# Minibinder variants against Kaumoebavirus Rpb5

The target is the RNA polymerase subunit H/Rpb5 C-terminal domain-containing protein from Kaumoebavirus.

Target sequence: MDFAKHMRNNSYCLIECVDGDKKISLLILEPGSAYVKKSADFNKLLEKYGADSAELIAITKEPLNTHINNKIRKFLEDNTTRVHNYLYRVFLYDFSNSKHCTYVKLSEEEQKAVREEFLVSNQNFSKARSYDPDVIWLGVGKGNIVKIIRDSEVTGTSVAYREIV

Starting binder: DDDDDDVEEIDVAFTLNGKIISLHLEFSIDADGNFTIKLTSTNDGITLKVEVFDADGSVKSYEATLSSDSTISFSLPRARR

Modelled complex:
């Protein structure tokens, strides 16, 4: 009897990043859960966490379906919250040309600007290995900064930076 | 250390109060079927509040202030195996 499996598909993880009076909410939704299958269930999370966040990020295994995207579009009509959807990457994929993630080589001048911005922001870089498939295709060596652009057809573009080690 | 079949990852970046915040997340499924999340950040001084909501309504909560190279691991309560 699969009743227990059906009931347990409503699990999720909420991560709040808080700085002063602003926050960003990350929703990590389990694969196959009602929150990624049913727009009414996703909309409950959107209403619960969206309006009081500067940004709401849904992290999922598969792209959000059309019905969920319609709920997001309606939410954005009445709210200033940014909404993004990020997909897990399968570790064994070619990551350099994924539909939602692009690694970009930076010039030395661009890297200097990014390092200065991180210094002013009191931030350190996340790391990527020089032998990482995504990095190998760029031809960049250790000590360089790479830019990571993530695109969502629903919510737009995000940017990350990593230092090669 | 060579168990790479069930590891998935994502890098997330966003701006909050003019700061670029970068998080690295690794996702795995352990032998018991638990969905495990390993979170790593190079940001400093940002508060993370993590709440895991189980399907039965139970909540497990974690709170941490990010420090350079810190790592946080937690599991979603969904063992099926």
């Amino acid at each position: 009897m699969d009743f227990a499996k059906h009931m347990r598909n409503n699990s999720y993880c909420l991560i709040e990043c808080v700085d002063g009076d602003k926050k960003i909410s990350l929703l990590i939704l389990e694969p196959g859960s009602a929150y990624v299958k049913k727009s009414a269930d996703f909309n409950k999370l959107l209403e619960k966490y969206g309006a009081d966040s500067a940004e709401l990020i849904a992290i999922t295994k598969e792209p959000l379906n059309t019905h969920i995207n319609n709920k997001i579009r309606k939410f954005l009509e009445d709210n200033t919250t940014r909404v993004h959807n990020y997909l897990y990457r399968v570790f064994l994929y070619d990551f350099s040309n994924s539909k939602h993630c692009t690694y970009v080589k930076l010039s030395e001048e661009e890297q200097k600007a990014v390092r200065e911005e991180f210094l002013v922001s009191n931030q350190n870089f996340s790391k990527a290995r020089s032998y990482d498939p995504d990095v190998i295709w760029l031809g960049v060596g250790k000590g360089n900064i790479v830019k990571i652009i993530r695109d969502s057809e629903v919510t737009g573009t995000s940017v990350a930076y990593r230092e090669i080690v | 250390d060579d168990d790479d079949d069930d590891v998935e990852e994502i890098d997330v970046a966003f701006t909050l109060n003019g700061k670029i915040i970068s998080l690295h997340l690794e996702f795995s499924i352990d032998a018991d079927g638990n969905f495990t999340i390993k979170l790593t950040s190079t940001n400093d001084g940002i508060t993370l509040k993590v709440e895991v909501f189980d399907a039965d309504g139970s909540v497990k909560s974690y709170e941490a202030t990010l420090s350079s190279d810190s790592t946080i691991s937690f599991s979603l309560p969904r063992a099926r195996r």

Every structure and binding effect here is a computed prediction, and nothing has been measured.

## Aspartate 11 to tyrosine, isoleucine 20 to threonine

Binder Asp11 (strand 1) and Ile20 (strand 2) make no steady target contact. For this pair, the model expects binding to hold. Tyr11 packs on target Trp137 and Thr20 stays free, while binder Phe14 loses target Leu26, so gains and losses may cancel. The starting design stays.

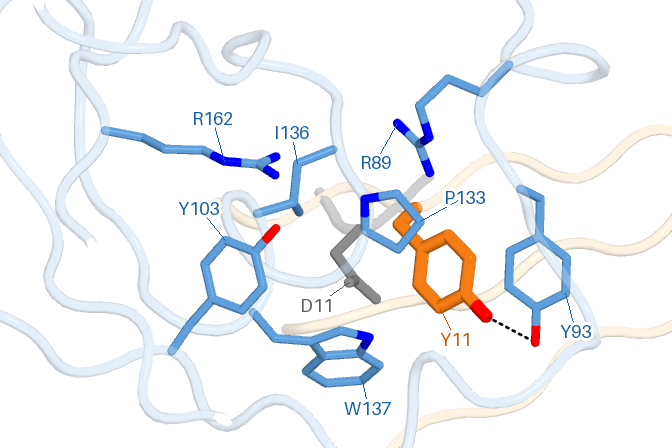
Aspartate 11 to tyrosine near target Trp137, with the old side chain gray, the new one orange and target residues blue. Dashes in these pictures mark polar contacts in a single prediction; the text follows the consensus of the predictions, so the two can differ.

## Valine 7 to alanine, leucine 16 to asparagine, phenylalanine 27 to isoleucine

Binder Leu16 (strand 1) packs on target Asp19, Lys22, Lys23 and Ile24, and Phe27 (strand 2) on target Ile28 and Tyr88. Loop residue Val7 is free. These mutations are expected to weaken binding. The model cannot place the variant reliably, so its contacts are unknown, though lost hydrophobic packing is a plausible cause. The starting design stays.

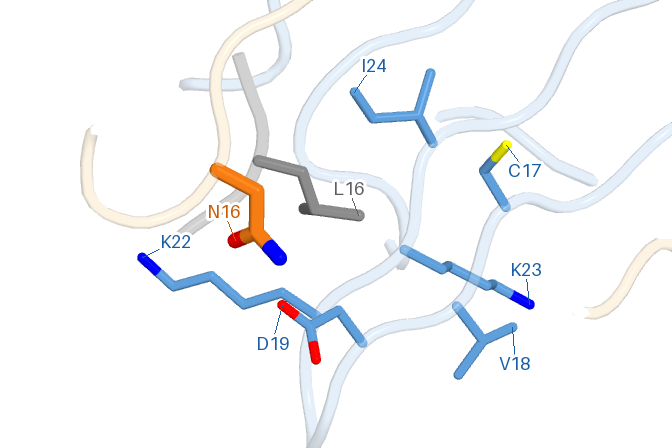
Leucine 16 to asparagine, overlaid on the earlier pose near target Asp19, Lys22, Lys23 and Ile24.

## Histidine 24 to tyrosine, asparagine 43 to threonine, leucine 76 to valine

Binder His24 (strand 2), Asn43 (loop) and Leu76 (strand 6) have no steady target partners. If you make these mutations, predicted binding stays put. The pose shifts and Tyr24 hydrogen-bonds to target Arg129, perhaps only replacing a bond to water. The other two remain free, and the starting design stays.

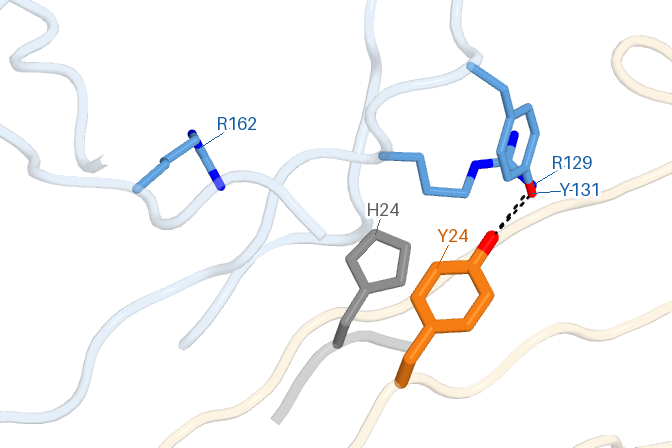
Histidine 24 to tyrosine beside target Arg129 and Tyr131.

## Aspartate 2 to leucine, phenylalanine 53 to valine

Binder Asp2 is in a loop without target contact, while Phe53 (strand 4) pairs its backbone with target Tyr12 and packs on it. Think of this pair as a predicted upgrade to binding. Val53 keeps both interactions, Leu2 stays free, and the pose shifts. Valine's preference for strands may help, but neither mutation is tested alone. This becomes the best design so far.

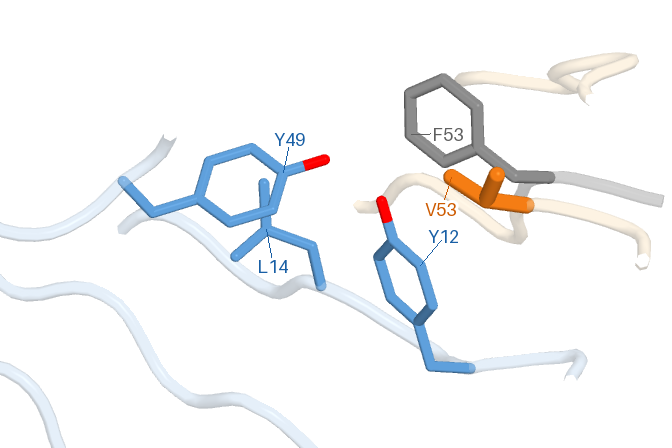
Phenylalanine 53 to valine beside target Tyr12, Leu14 and Tyr49.

## Glutamate 8 to aspartate, alanine 13 to proline, lysine 49 to arginine

On binder strand 1, Glu8 contacts target Phe3 and lies near the like-charged target Asp2, while Ala13's backbone hydrogen-bonds to target Tyr86. Binder Lys49 (strand 4) pairs with the backbone of target Glu16. In the model, this set likely favors complex formation. The pose shifts, Asp8 packs on target Arg89, Pro13 packs on target Tyr86, and Arg49 keeps the pairing. Relief of charge repulsion may contribute. All three carry forward.

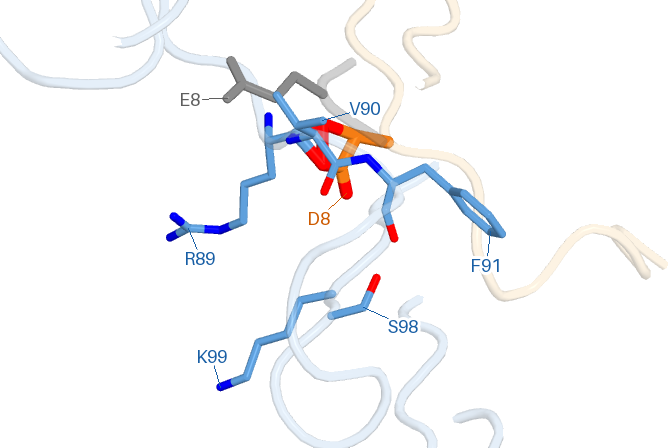
Glutamate 8 to aspartate near target Arg89, Val90 and Phe91, with the old binder overlaid on the new pose.

## Aspartate 5 to proline, leucine 25 to tyrosine, isoleucine 37 to valine

Binder Leu25 (strand 2) grazes target Ile15, Ile28 and Ile59, Ile37 (strand 3) packs on target Cys13 and Ile28, and loop residue Asp5 is free. It seems from the model that this variant binds far less strongly than the best design so far. Tyr25 packs on target Ile15, Leu26 and Ile28, but the pose shifts and Val37, like Pro5, holds nothing. The larger ring may pry apart a snug hydrophobic patch. The variant is dropped.

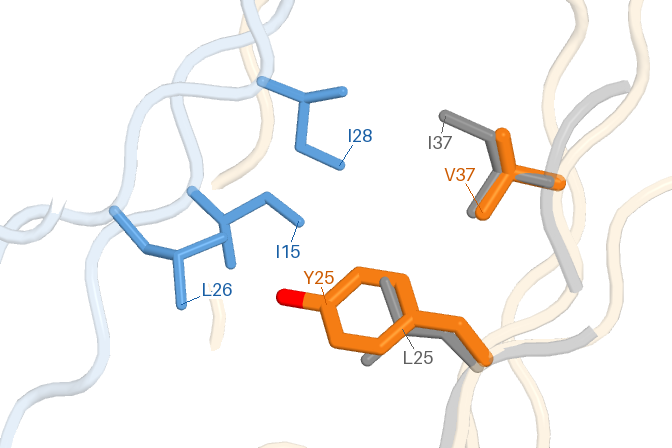
Leucine 25 to tyrosine and isoleucine 37 to valine near target Ile15, Leu26 and Ile28, with the old binder overlaid on the new pose.

## Aspartate 3 to serine, isoleucine 29 to phenylalanine, threonine 47 to lysine

Binder Asp3 (loop) and Ile29 (strand 2) are free, and Thr47 (strand 4) brushes target Glu16, Cys17 and Val18. For this set, the model expects binding to rise. In a shifted pose, Phe29 packs on target Pro31, Lys47 pairs with the backbone of target Val18, and Ser3 stays free. Either the aromatic contact or firmer strand pairing could be responsible. All three carry forward.

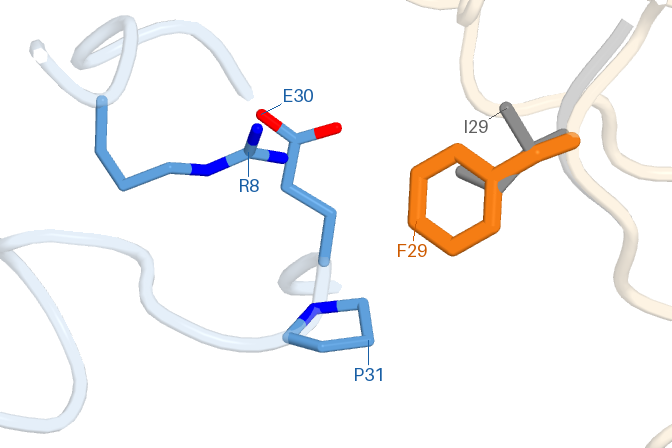
Isoleucine 29 to phenylalanine near target Glu30 and Pro31, with the old binder overlaid on the new pose.

## Lysine 47 to aspartate, phenylalanine 74 to histidine, leucine 76 to glutamate

Binder Lys47 pairs with target Val18. On strand 6, Phe74 packs on target Cys13 and Ile15, and Leu76 now packs on target Tyr12 and Cys13. These mutations are expected to weaken binding greatly. Asp47 keeps the pairing, but His74 and Glu76 lose contact as the pose shifts. Polar side chains probably cover this hydrophobic surface poorly. The variant is dropped.

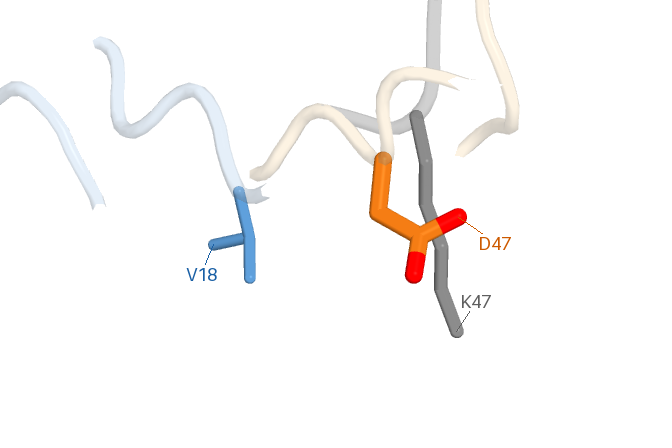
Lysine 47 to aspartate beside target Val18.

## Isoleucine 10 to valine, phenylalanine 74 to isoleucine

Binder Ile10 (strand 1) packs on target Tyr86 and Tyr88, and Phe74 on target Cys13 and Ile15. If you make both mutations, predicted binding goes up. The pose shifts, Val10 adds target Leu87, and Ile74 keeps both partners. Smaller, still hydrophobic side chains may let the surfaces settle closer. This becomes the best design so far.

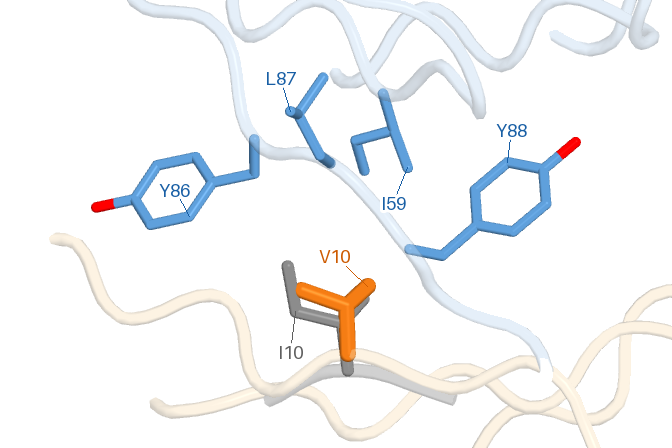
Isoleucine 10 to valine near target Tyr86, Leu87 and Tyr88, with the old binder overlaid on the new pose.

## Phenylalanine 27 to glutamate, arginine 80 to tyrosine

Binder Phe27 packs on target Ile59 and Tyr88, while loop residue Arg80 is free. Think of this pair as a predicted downgrade to binding. The binder adopts a different pose, with Glu27 only grazing target Leu92 and Tyr80 on target Tyr88. Swapping a packed ring for a charge probably removes an anchor. The variant is dropped.

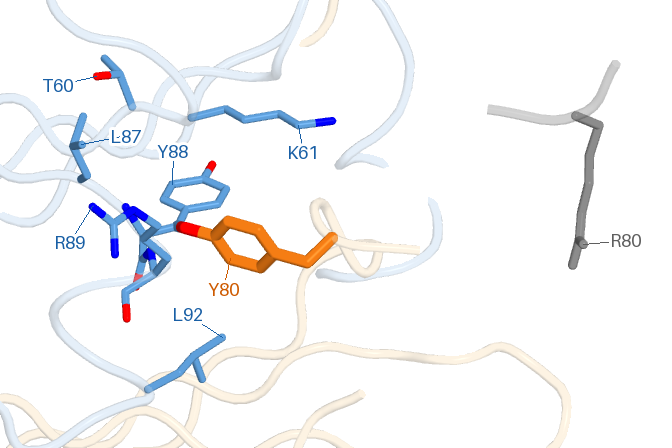
Arginine 80 to tyrosine near target Leu87, Tyr88 and Leu92, with the old binder overlaid on the new pose.

## Serine 22 to phenylalanine, proline 77 to leucine

Binder Ser22 (strand 2) is free, and loop residue Pro77 brushes target Ser11. In the model, this pair likely leaves complex formation unaffected. Neither new side chain makes steady contact, which may explain the indifference. The best design so far stands.

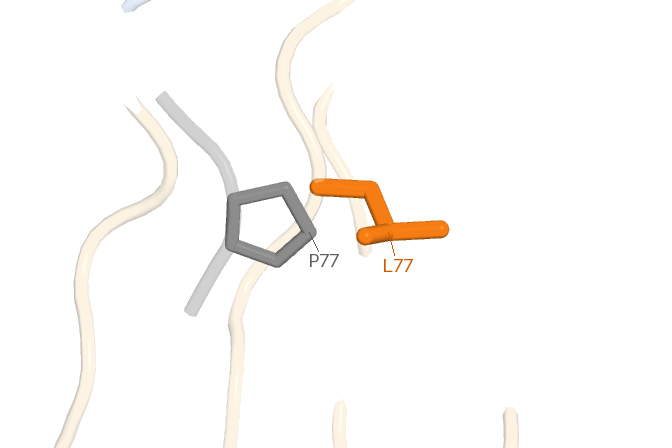
Proline 77 to leucine, with no target residue near enough to draw.

## Serine 22 to phenylalanine, leucine 39 to alanine, serine 68 to alanine

Binder Leu39 (strand 3) lightly touches target Ile15, while Ser22 and loop residue Ser68 are free. It seems from the model that this variant binds less strongly than the best design so far. The pose shifts, Phe22 packs on target Ile136, and neither alanine makes contact. Phe22 was tolerated in the previous variant, so lost support from Leu39 is a reasonable suspect. The variant is dropped.

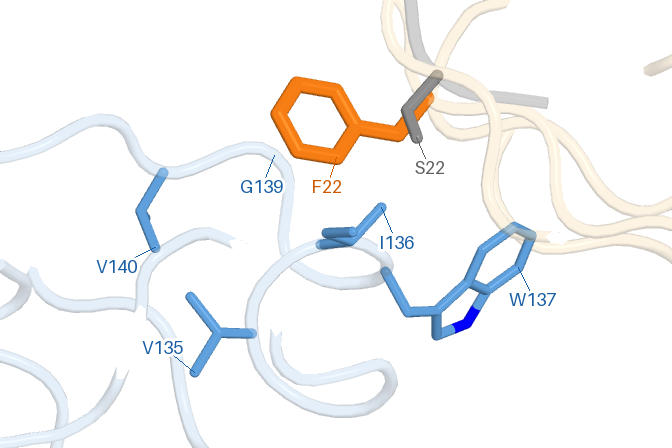
Serine 22 to phenylalanine near target Ile136 and Trp137, with the old binder overlaid on the new pose.

## Valine 53 to phenylalanine, leucine 76 to asparagine

Binder Val53 pairs with and packs on target Tyr12, and Leu76 packs on target Tyr12 and Cys13. For this pair, the model expects binding to fall sharply. Phe53 keeps its interactions, but Asn76 loses contact and the pose shifts. As with Glu76, polarity may be the problem, although the restored ring could also contribute. The variant is dropped.

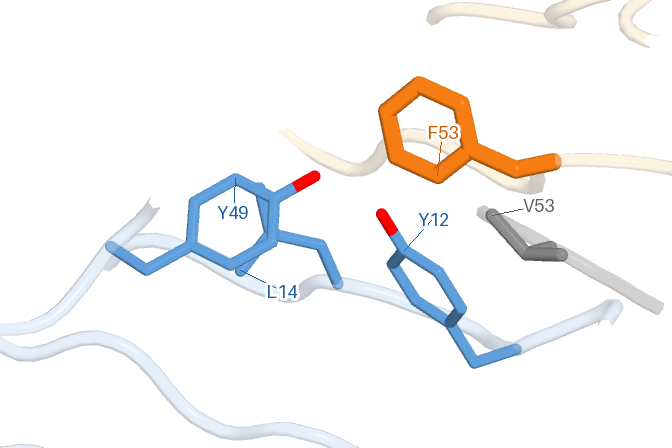
Valine 53 to phenylalanine beside target Tyr12, Leu14 and Tyr49.

## Asparagine 17 to histidine, glycine 33 to isoleucine, arginine 78 to histidine

In the binder's loops, Asn17 hydrogen-bonds to target Asp19 and packs on target Lys22, and Arg78 forms a salt bridge with target Glu30. Binder Gly33 (strand 3) is free. These mutations are expected to weaken binding greatly. The pose shifts, both histidines lose contact, and Ile33 just grazes target Glu30. Losing two polar anchors is a likely cause, though replacing glycine may also strain the fold. The variant is dropped.

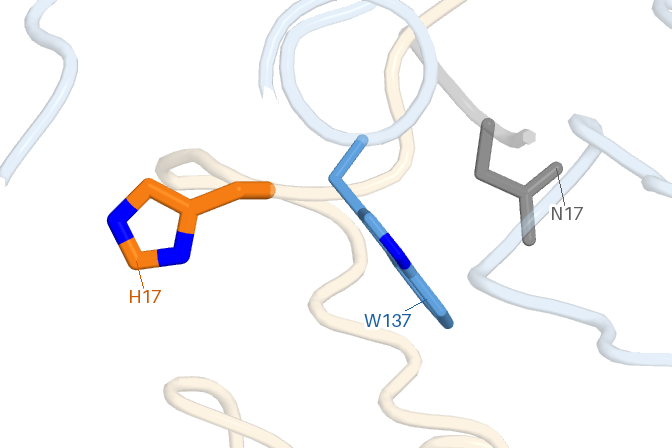
Asparagine 17 to histidine with target Trp137, the old binder overlaid on the new pose.

## Arginine 49 to asparagine, leucine 76 to tryptophan, arginine 81 to valine

Binder Arg49 pairs with target Glu16, Leu76 packs on target Tyr12 and Cys13, and terminal Arg81 brushes target His6. If you make these mutations, predicted binding stays put. Asn49 keeps the pairing and adds a hydrogen bond to target Glu16, while Val81 is free. Trp76 packs on target Cys13 and Glu30 and hydrogen-bonds to target Ser11 and Glu30, apparently an adequate substitute for leucine. The best design so far stands.

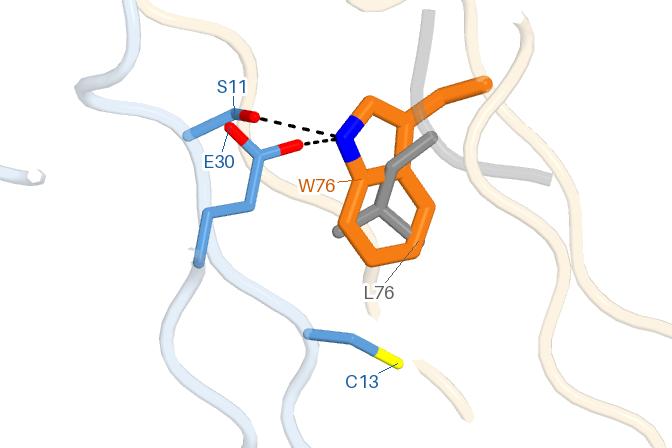
Leucine 76 to tryptophan near target Ser11, Cys13 and Glu30, with the old binder overlaid on the new pose.

## What the predictions favor

The overall best is the variant that introduced Val10 and Ile74. It is predicted to bind far better than the start, and the model is confident in its interface.

Final binder: DLSDDDVDEVDVPFTLNGKIISLHLEFSFDADGNFTIKLTSTNDGIKLRVEVVDADGSVKSYEATLSSDSTISISLPRARR

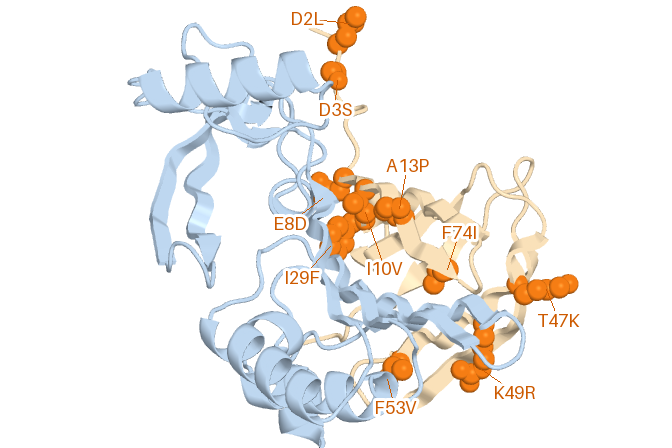
The final complex, with the target pale blue, the binder pale orange and the changed side chains as orange spheres.

The predictions favor pairing binder positions 47, 49, 51 and 53 with the backbone of target Val18, Glu16, Leu14 and Tyr12. This pairing survives varied side chains, and the best design has a compact valine at 53.

Beside it, they favor fitted hydrophobic packing. Binder Ile37, Leu48, Ile74 and Leu76 cover target Cys13 and Ile15. Binder Val10, Val12, Pro13 and Phe27 cover the patch from target Ile57 and Ile59 to Tyr86 and Tyr88, while binder Phe14 and Leu16 meet target Cys17 and Ile24. At the edges, they favor binder Asn17 against target Asp19, Arg78 against target Glu30, and Asp8 near target Arg89.

Since mutations came in groups, individual blame is uncertain. Still, the predictions argue against small polar or charged replacements at binder positions 16, 27, 74 and 76, extra bulk at 25, trimming 37 or 39, and giving up the polar anchors at 17 and 78.